# Mutating a nanobody against a bacterial DUF3368 protein

The target is a bacterial protein containing a DUF3368 domain, and the sequence shown may be just one domain of it.

Target sequence: MIIVSDTGPLAYLVAIDIADCLPQLYGQVFIPPTVLAELRHERSPAAAWASRPPPWLEVAAPRSIPADLSLDPGEREAIALALELGAERLLMDERQGREAAQALGLKVVEHWR

The site centers on target residues P53 to R63, a short strand flanked by loops. Beside it lie strand residues I2, Q28 and F30 and helix residues E84 and L85. The binder is a 122-residue nanobody with three binding loops, CDR1 to CDR3. Numbering is sequential along each chain and follows no antibody scheme.

Starting binder: QVQLQESGGGLVQAGGSLRLSCAAAGRTDSISRMGWFRQAPGKEREFVGTMFRGGGATYYADSVKGRFIISRDNAKNTVYLQMNSLKPEDTAVYYCAARTERVGYIDEYDYWGQGTQVTVSS

Predicted starting complex, target first:
Amino acid sequence: MIIVSDTGPLAYLVAIDIADCLPQLYGQVFIPPTVLAELRHERSPAAAWASRPPPWLEVAAPRSIPADLSLDPGEREAIALALELGAERLLMDERQGREAAQALGLKVVEHWR
Amino acid sequence: QVQLQESGGGLVQAGGSLRLSCAAAGRTDSISRMGWFRQAPGKEREFVGTMFRGGGATYYADSVKGRFIISRDNAKNTVYLQMNSLKPEDTAVYYCAARTERVGYIDEYDYWGQGTQVTVSS
Repeated sequence: MIIVSDTGPLAYLVAIDIADCLPQLYGQVFIPPTVLAELRHERSPAAAWASRPPPWLEVAAPRSIPADLSLDPGEREAIALALELGAERLLMDERQGREAAQALGLKVVEHWR
Repeated sequence: QVQLQESGGGLVQAGGSLRLSCAAAGRTDSISRMGWFRQAPGKEREFVGTMFRGGGATYYADSVKGRFIISRDNAKNTVYLQMNSLKPEDTAVYYCAARTERVGYIDEYDYWGQGTQVTVSS
């Protein structure tokens, strides 16, 4: 199974020290470069973790972003990457982002608060 | 710092099967994924499929999905491509590729083998 994560869900899982469950539950985990940069921000609870990301985490940029997404850059890239990979799941907890992803046919997971 | 060597190519009849191998040597601990590409005469090189380090997850091009299976032997640093239900349009040089960089596009690979010829006769 291939999944893509946005910043919020992954930062939360890191903060409660269960991020290693992701490859066990889902297999291969991807994030876009903008999400990695957000995780590395000094105010991020995941900053130390993101400075030396685990071997199971892939960082990949999408080749193109769907037009007319009125979302933050990280959300736009995460949706675009999930579409490009045919990801089985997208981890995203922000409502506007989730609705946009679902409208494009993505299966969105939001339980990780 | 990574060397890749393909083997197992050859001639096979349509509907037949063939297994390709790719042995990796050198700094193999830095490999995040290993995959397969192919190039038919007069065509651009195309992605076939890849296996990721995380959970052994695989990803395939639509043209081969359900017919080709990627597997790995971690003890030998070897990735296999099992090709089933082969068609004449699968005729190509098959290339093994490996990714060690952490950031880039999903179809970017850093290291390449020399290729092995697969010919599917009708």

At the outset, the binder's CDR1 meets target E58, CDR2 covers target Q28 and F30, and CDR3 runs alongside the P53 to R63 stretch. Every structure and binding outcome here is a computer prediction, not a measurement. Each mutant is made from, and compared with, the running best, which begins as the starting binder.

## F52L

If we introduce F52L, what we see is much looser predicted binding. Binder F52, in CDR2, rests against target Q28 and F30, whereas the leucine mutant cannot be placed reliably on the target. Leucine is still hydrophobic, so the likely loss is the broad, flat face of the ring. We keep F52.

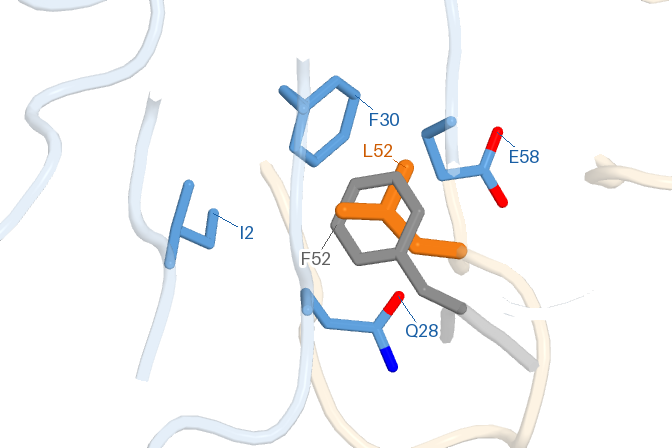
F52L beside target Q28, F30 and E58, with the old side chain in gray, the new one in orange and target residues in blue. Here and below, any dashes link polar atoms that lie close in one sampled model; the description keeps to bonds found in a majority of the models.

## S32R, F52W and D107Q

Against the target, the form with S32R, F52W and D107Q is predicted to perform far better than the running best. In CDR1, S32 offers target E58 a hydrogen bond, while the longer, positive R32 forms a salt bridge with it and also hydrogen-bonds to the backbone of target P55 and L57. The larger W52 ring retains target Q28 and F30 and reaches E58. In CDR3, Q107 replaces a salt bridge to target R63 with a hydrogen bond.

Neighboring contacts shift too. Binder G55 gains a backbone hydrogen bond to target Q28, and binder R102 gains a bond to the backbone of target P53, while binder R33 loses its salt bridge with E58. We cannot divide the credit among the three mutations, and all are carried forward.

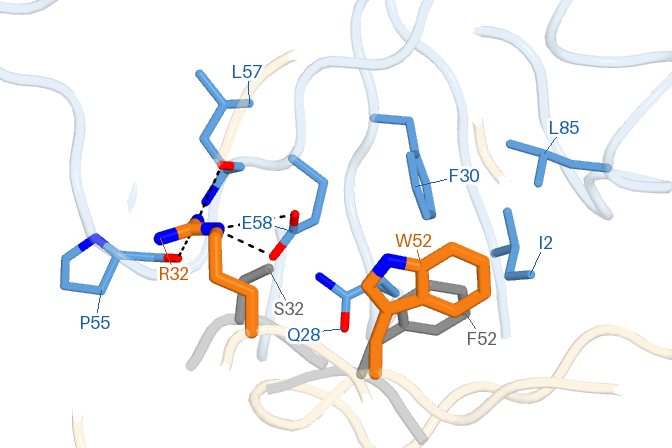
F52W and S32R among target residues including Q28, F30, P55, L57 and E58.

## G55S, R102S and G104E

With G55S, R102S and G104E together, the binder is expected to hold the target far more loosely. In the running best, binder G55 bonds through its backbone to target Q28, R102 bonds to the backbone of target P53, P54 and L57, and G104 pairs backbone to backbone with target A61. The mutant has no dependable bound arrangement. Three changes at once leave the cause open, and none is retained.

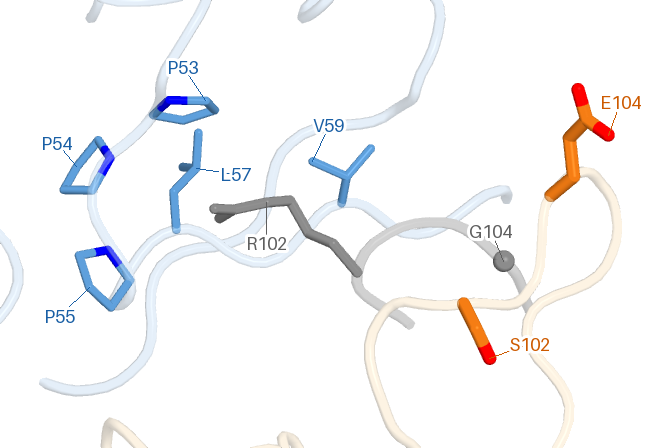
R102S and G104E, laid onto the earlier design's pose, near target P53, P54, P55, L57 and V59.

## Q107M

Introducing Q107M gives much weaker predicted binding. Binder Q107 hydrogen-bonds to target R63, and with methionine the complex becomes uncertain. Methionine is similar in size but a poor hydrogen-bond acceptor, which suggests that the target's arginine prefers an oxygen-bearing partner. Q107 stays.

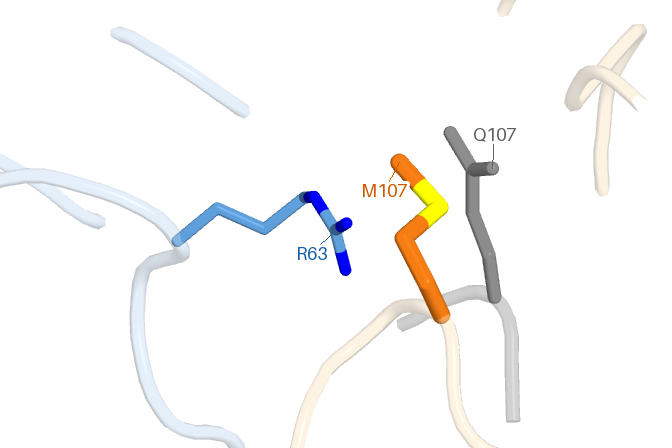
Q107M next to target R63.

## R32L

The R32L form performs far worse than the running best in the prediction. Leucine can make neither the salt bridge to target E58 nor the bonds to the backbone of target P55 and L57, and no clear binding mode emerges. A nonpolar side chain probably suits this polar spot badly. We keep R32.

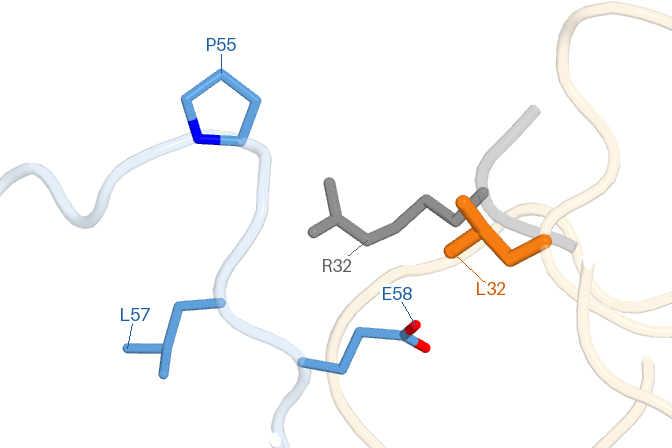
R32L near target P55, L57 and E58.

## R32P, Y105F and I106Y

As for R32P with Y105F and I106Y, this mutant is modelled to bind far more loosely. Proline removes the polar contacts of binder R32 and constrains CDR1. Y105F takes the hydroxyl off a ring lying against target A61, P62 and R63, and I106Y puts a bulky ring where isoleucine meets target A60 and L85. The mutant finds no convincing position, and any of the three could be responsible. All are discarded.

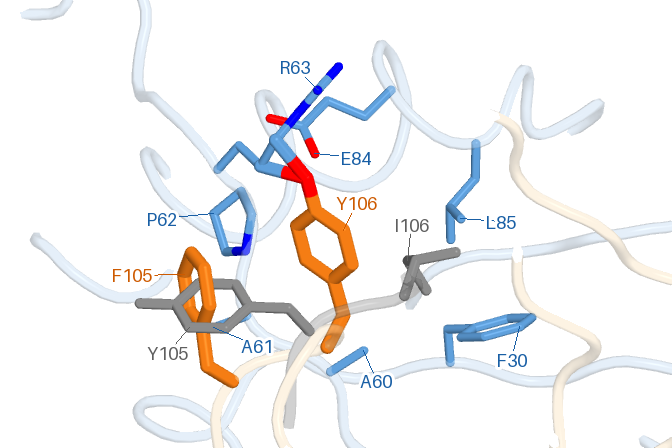
I106Y and Y105F beside target residues including A60, A61, P62, R63 and L85.

## R32S

If we introduce R32S, predicted binding falls sharply. The contacts of binder R32 with target P55, L57 and E58 give way to an unresolved complex. Notice that serine is the starting residue, which bonds to E58 in the starting design. Its effect therefore seems to depend on its surroundings, and in this background the arginine matters. R32 remains.

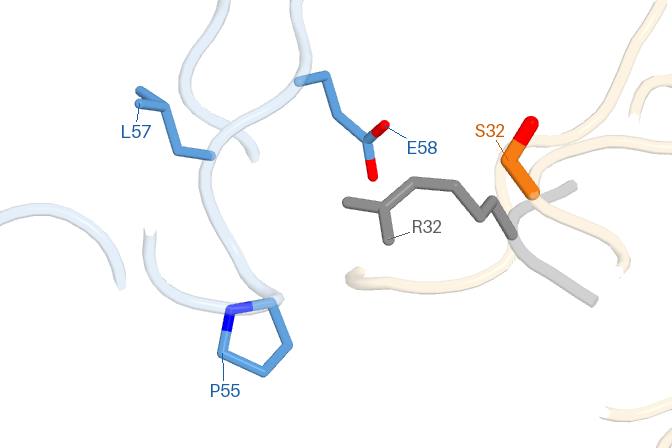
R32S near target P55, L57 and E58.

## I106T

Against the target, the I106T form is expected to do far worse than the running best. Binder I106 nestles against target A60 and L85, but the threonine mutant has no trustworthy placement. Threonine keeps the branched shape while being smaller and more polar, so it plausibly fills this hydrophobic patch poorly. We keep I106.

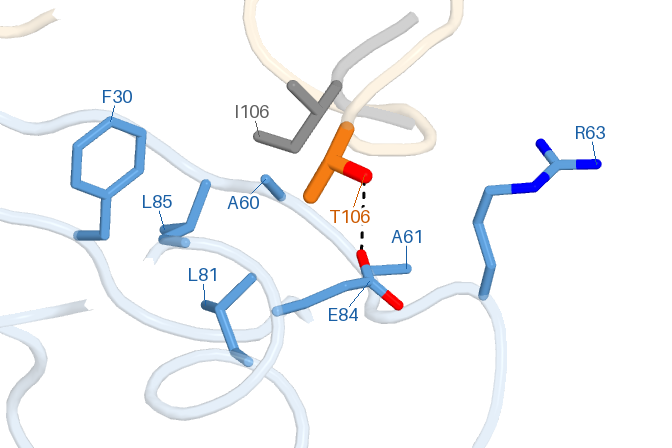
I106T among target residues including F30, A60 and L85.

## G104S

With G104S, the binder is predicted to grip the target much more loosely. Binder G104 makes a backbone hydrogen bond with target A61, and adding even a small side chain leaves the bound position in doubt. Serine has the backbone groups for that bond, so the likelier problem is shape: glycine can adopt backbone angles that other residues find costly. G104 stays.

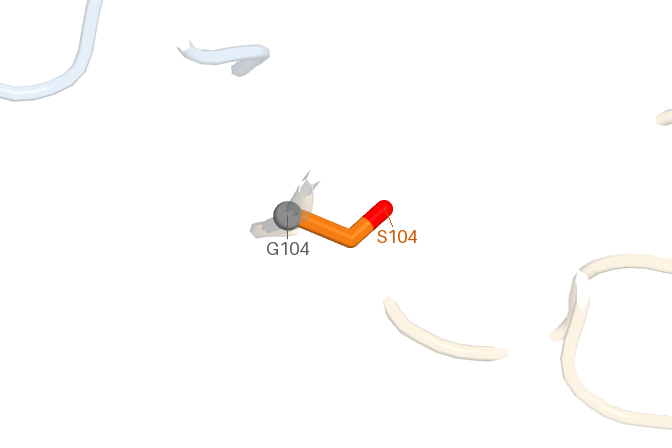
G104S, with no target residue close enough to be drawn.

## Y109F

Introducing Y109F gives tighter predicted binding. This CDR3 position makes no steady contact with the target as either tyrosine or phenylalanine, so the contacts do not explain the gain. Removing the hydroxyl may affect how the loop sits, but that is conjecture. This mutant becomes the running best.

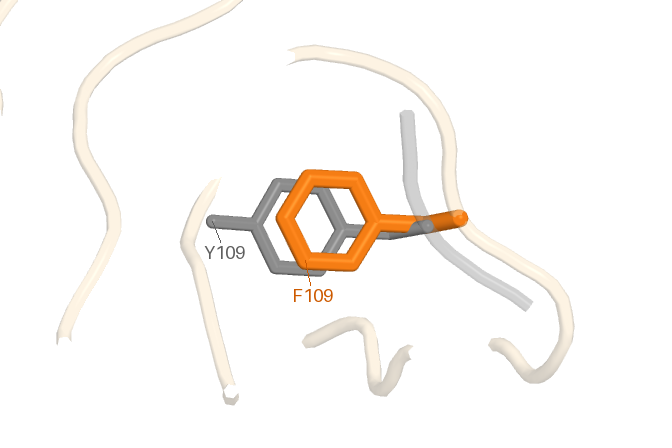
Y109F, with no target residue near enough to appear.

## W52I

The W52I form is modelled to perform worse than the running best. Isoleucine touches the same target residues as tryptophan: Q28, F30 and E58. Binder I106 gains contact with F30, but binder G55 loses its backbone bond to Q28. Together with F52L, this suggests that an aromatic ring supports CDR2 here better than a branched aliphatic chain. We keep W52.

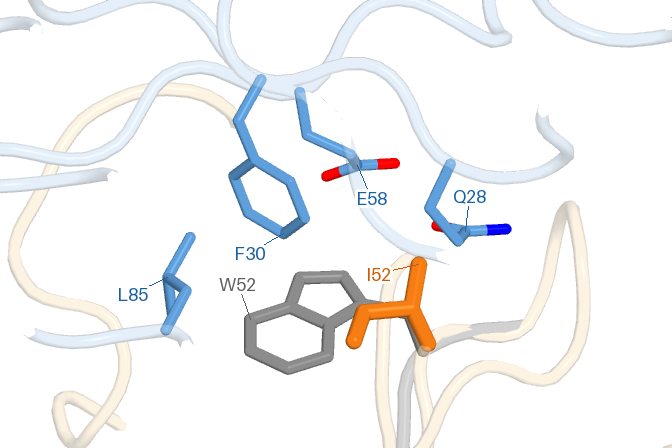
W52I against target Q28, F30 and E58, with L85 nearby.

## G104Q

For G104Q, the prediction is far looser binding. Where binder G104 pairs with the backbone of target A61, the glutamine mutant yields no reliable complex. A long polar side chain fares as poorly as a short one, consistent with the loop needing glycine's conformational freedom. The mutation is dropped.

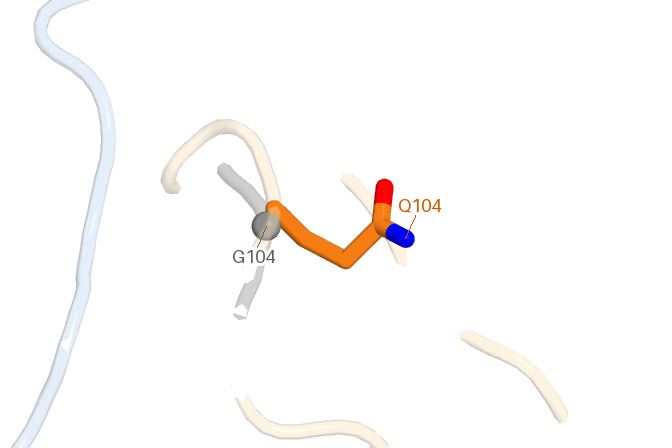
G104Q, with no target residue within drawing range.

## Y105N

If we introduce Y105N, we see a large drop in predicted binding. The ring of binder Y105 spreads across target A61, P62 and R63, and with asparagine the binder's placement is unclear. Aromatic rings sit well against proline and arginine, and a small amide probably cannot cover the same surface. Y105 stays.

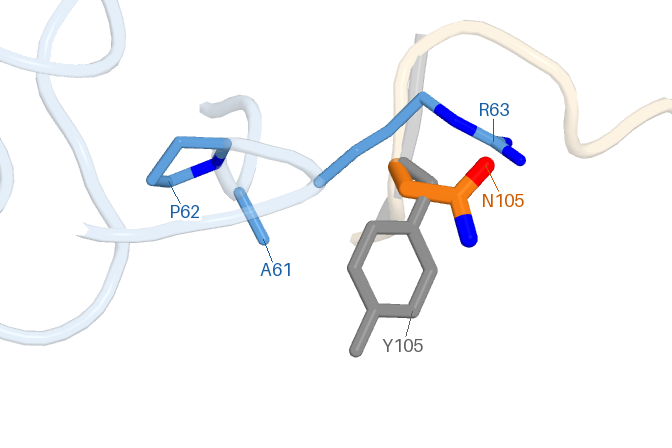
Y105N beside target A61, P62 and R63.

## G55S

Against the target, the G55S form is predicted to perform better than the running best. Binder G55 offers target Q28 only a backbone hydrogen bond. Serine also hydrogen-bonds to Q28, and it adds close contact with target G27 and Q28, while binder I106 picks up target F30. A small polar side chain appears to fill spare room at this edge.

The earlier triple mutant containing G55S thus probably suffers from its CDR3 changes, although its background differs by Y109F. We carry G55S forward.

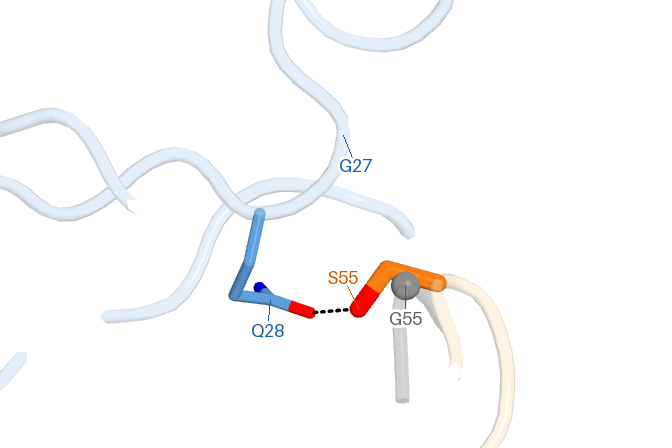
G55S next to target G27 and Q28.

## G104F

With G104F, the binder is expected to hold the target much more loosely. In the current running best, binder G104 pairs with the backbone of both target V59 and A61. Phenylalanine keeps only the A61 bond, and binder I106 loses contact with target A60. Again, a side chain here seems to disturb how CDR3 lies along the strand. We keep glycine.

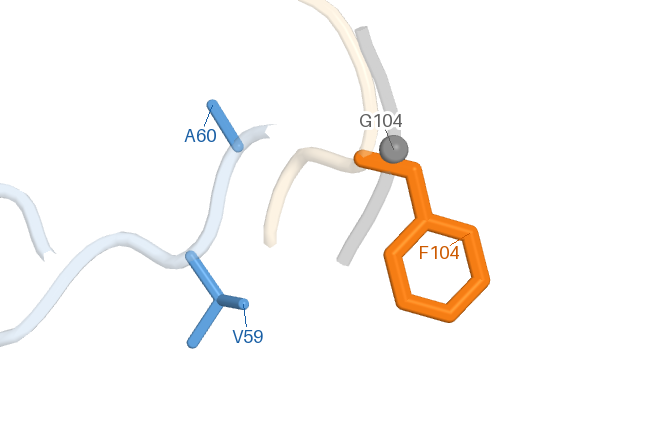
G104F near target V59 and A60.

## R102T

Introducing R102T gives far weaker predicted binding. Binder R102 bonds to the backbone of target P53, P54 and L57, leans against P53 and V59, and pairs its own backbone with V59. Threonine merely grazes V59. Arginine's reach and multiple hydrogen-bond donors seem well suited to the carbonyls of this proline-rich loop. R102 remains.

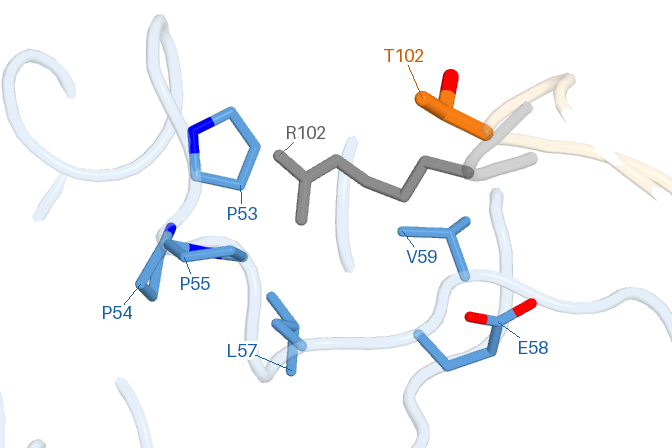
R102T beside target residues including P53, P54, L57 and V59.

## W52F

The W52F form performs on a par with the running best in the prediction. Phenylalanine covers target Q28, F30 and E58, just as tryptophan does. Either ring apparently serves in this background, which fits the aromatic preference inferred earlier. With no gain, W52 stays.

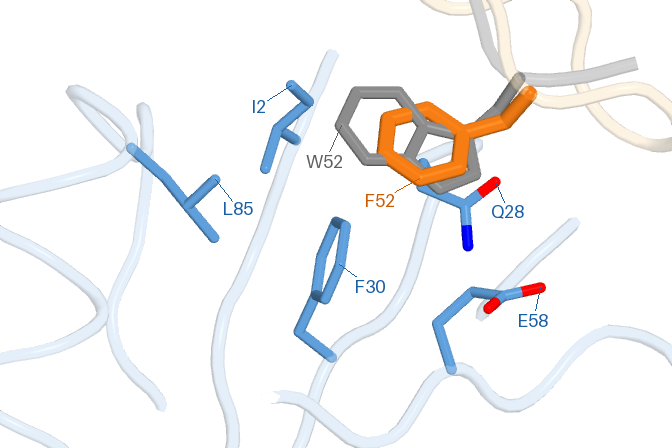
W52F among target residues including Q28, F30 and E58.

## R32N

As for R32N, it is predicted to bind about as well as the running best. Asparagine gives up the salt bridge and the bonds to target P55 and L57, and only brushes target E58. Meanwhile, binder S55 trades its hydrogen bond with target Q28 for bonds and close contact with E58. Binder W52 loses Q28, and R102 no longer leans on target V59.

The shift of S55 may compensate, and that serine is absent from the earlier position 32 mutants. Arginine is therefore not indispensable in this background, but R32N brings no gain and is not carried forward.

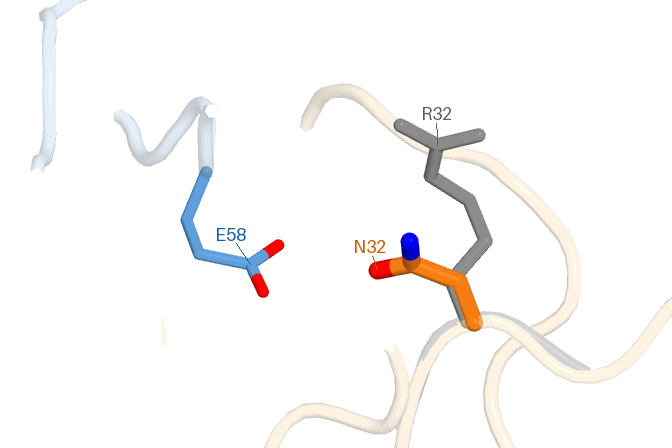
R32N near target E58, with the old binder laid onto the new pose.

## The overall best design

The best design carries S32R, F52W, G55S, D107Q and Y109F. It is predicted to bind far better than the starting binder, with a confidently modelled interface.

Final binder: QVQLQESGGGLVQAGGSLRLSCAAAGRTDSIRRMGWFRQAPGKEREFVGTMWRGSGATYYADSVKGRFIISRDNAKNTVYLQMNSLKPEDTAVYYCAARTERVGYIQEFDYWGQGTQVTVSS

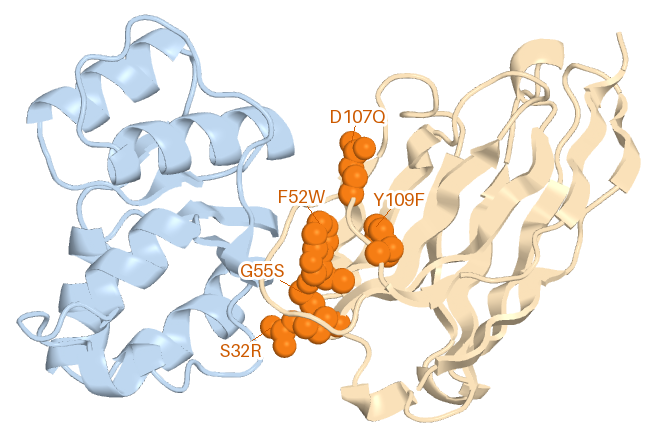
The whole final complex, with the target in pale blue, the binder in pale orange and side chains that differ from the start as orange spheres.

## What this target wants from a binder

The predictions favor a CDR3 that lies closely along the target's strand and its flanking loops. Binder R102 supplies long-reaching donors for the backbone of target P53, P54 and L57, and G104 allows backbone pairing with V59 and A61. An aromatic residue at binder 105 covers target A61 to R63, and hydrophobic I106 meets target F30, A60 and L85. At binder 107, polar glutamine is preferred to methionine. Phenylalanine is favored over tyrosine at 109, for reasons the contacts do not reveal.

In CDR2, the predictions favor tryptophan or phenylalanine at 52, over target Q28 and F30, and a small polar serine at 55. Target E58 appears to want a polar partner, supplied in the final design by binder R32 and R33, although asparagine at 32 is tolerated in that background.

The changes to avoid, on these predictions, are adding a side chain at binder 104, shortening 102, putting small polar residues at 105 or 106, using branched aliphatic residues at 52, and placing leucine or serine at 32 without retesting the surrounding loops.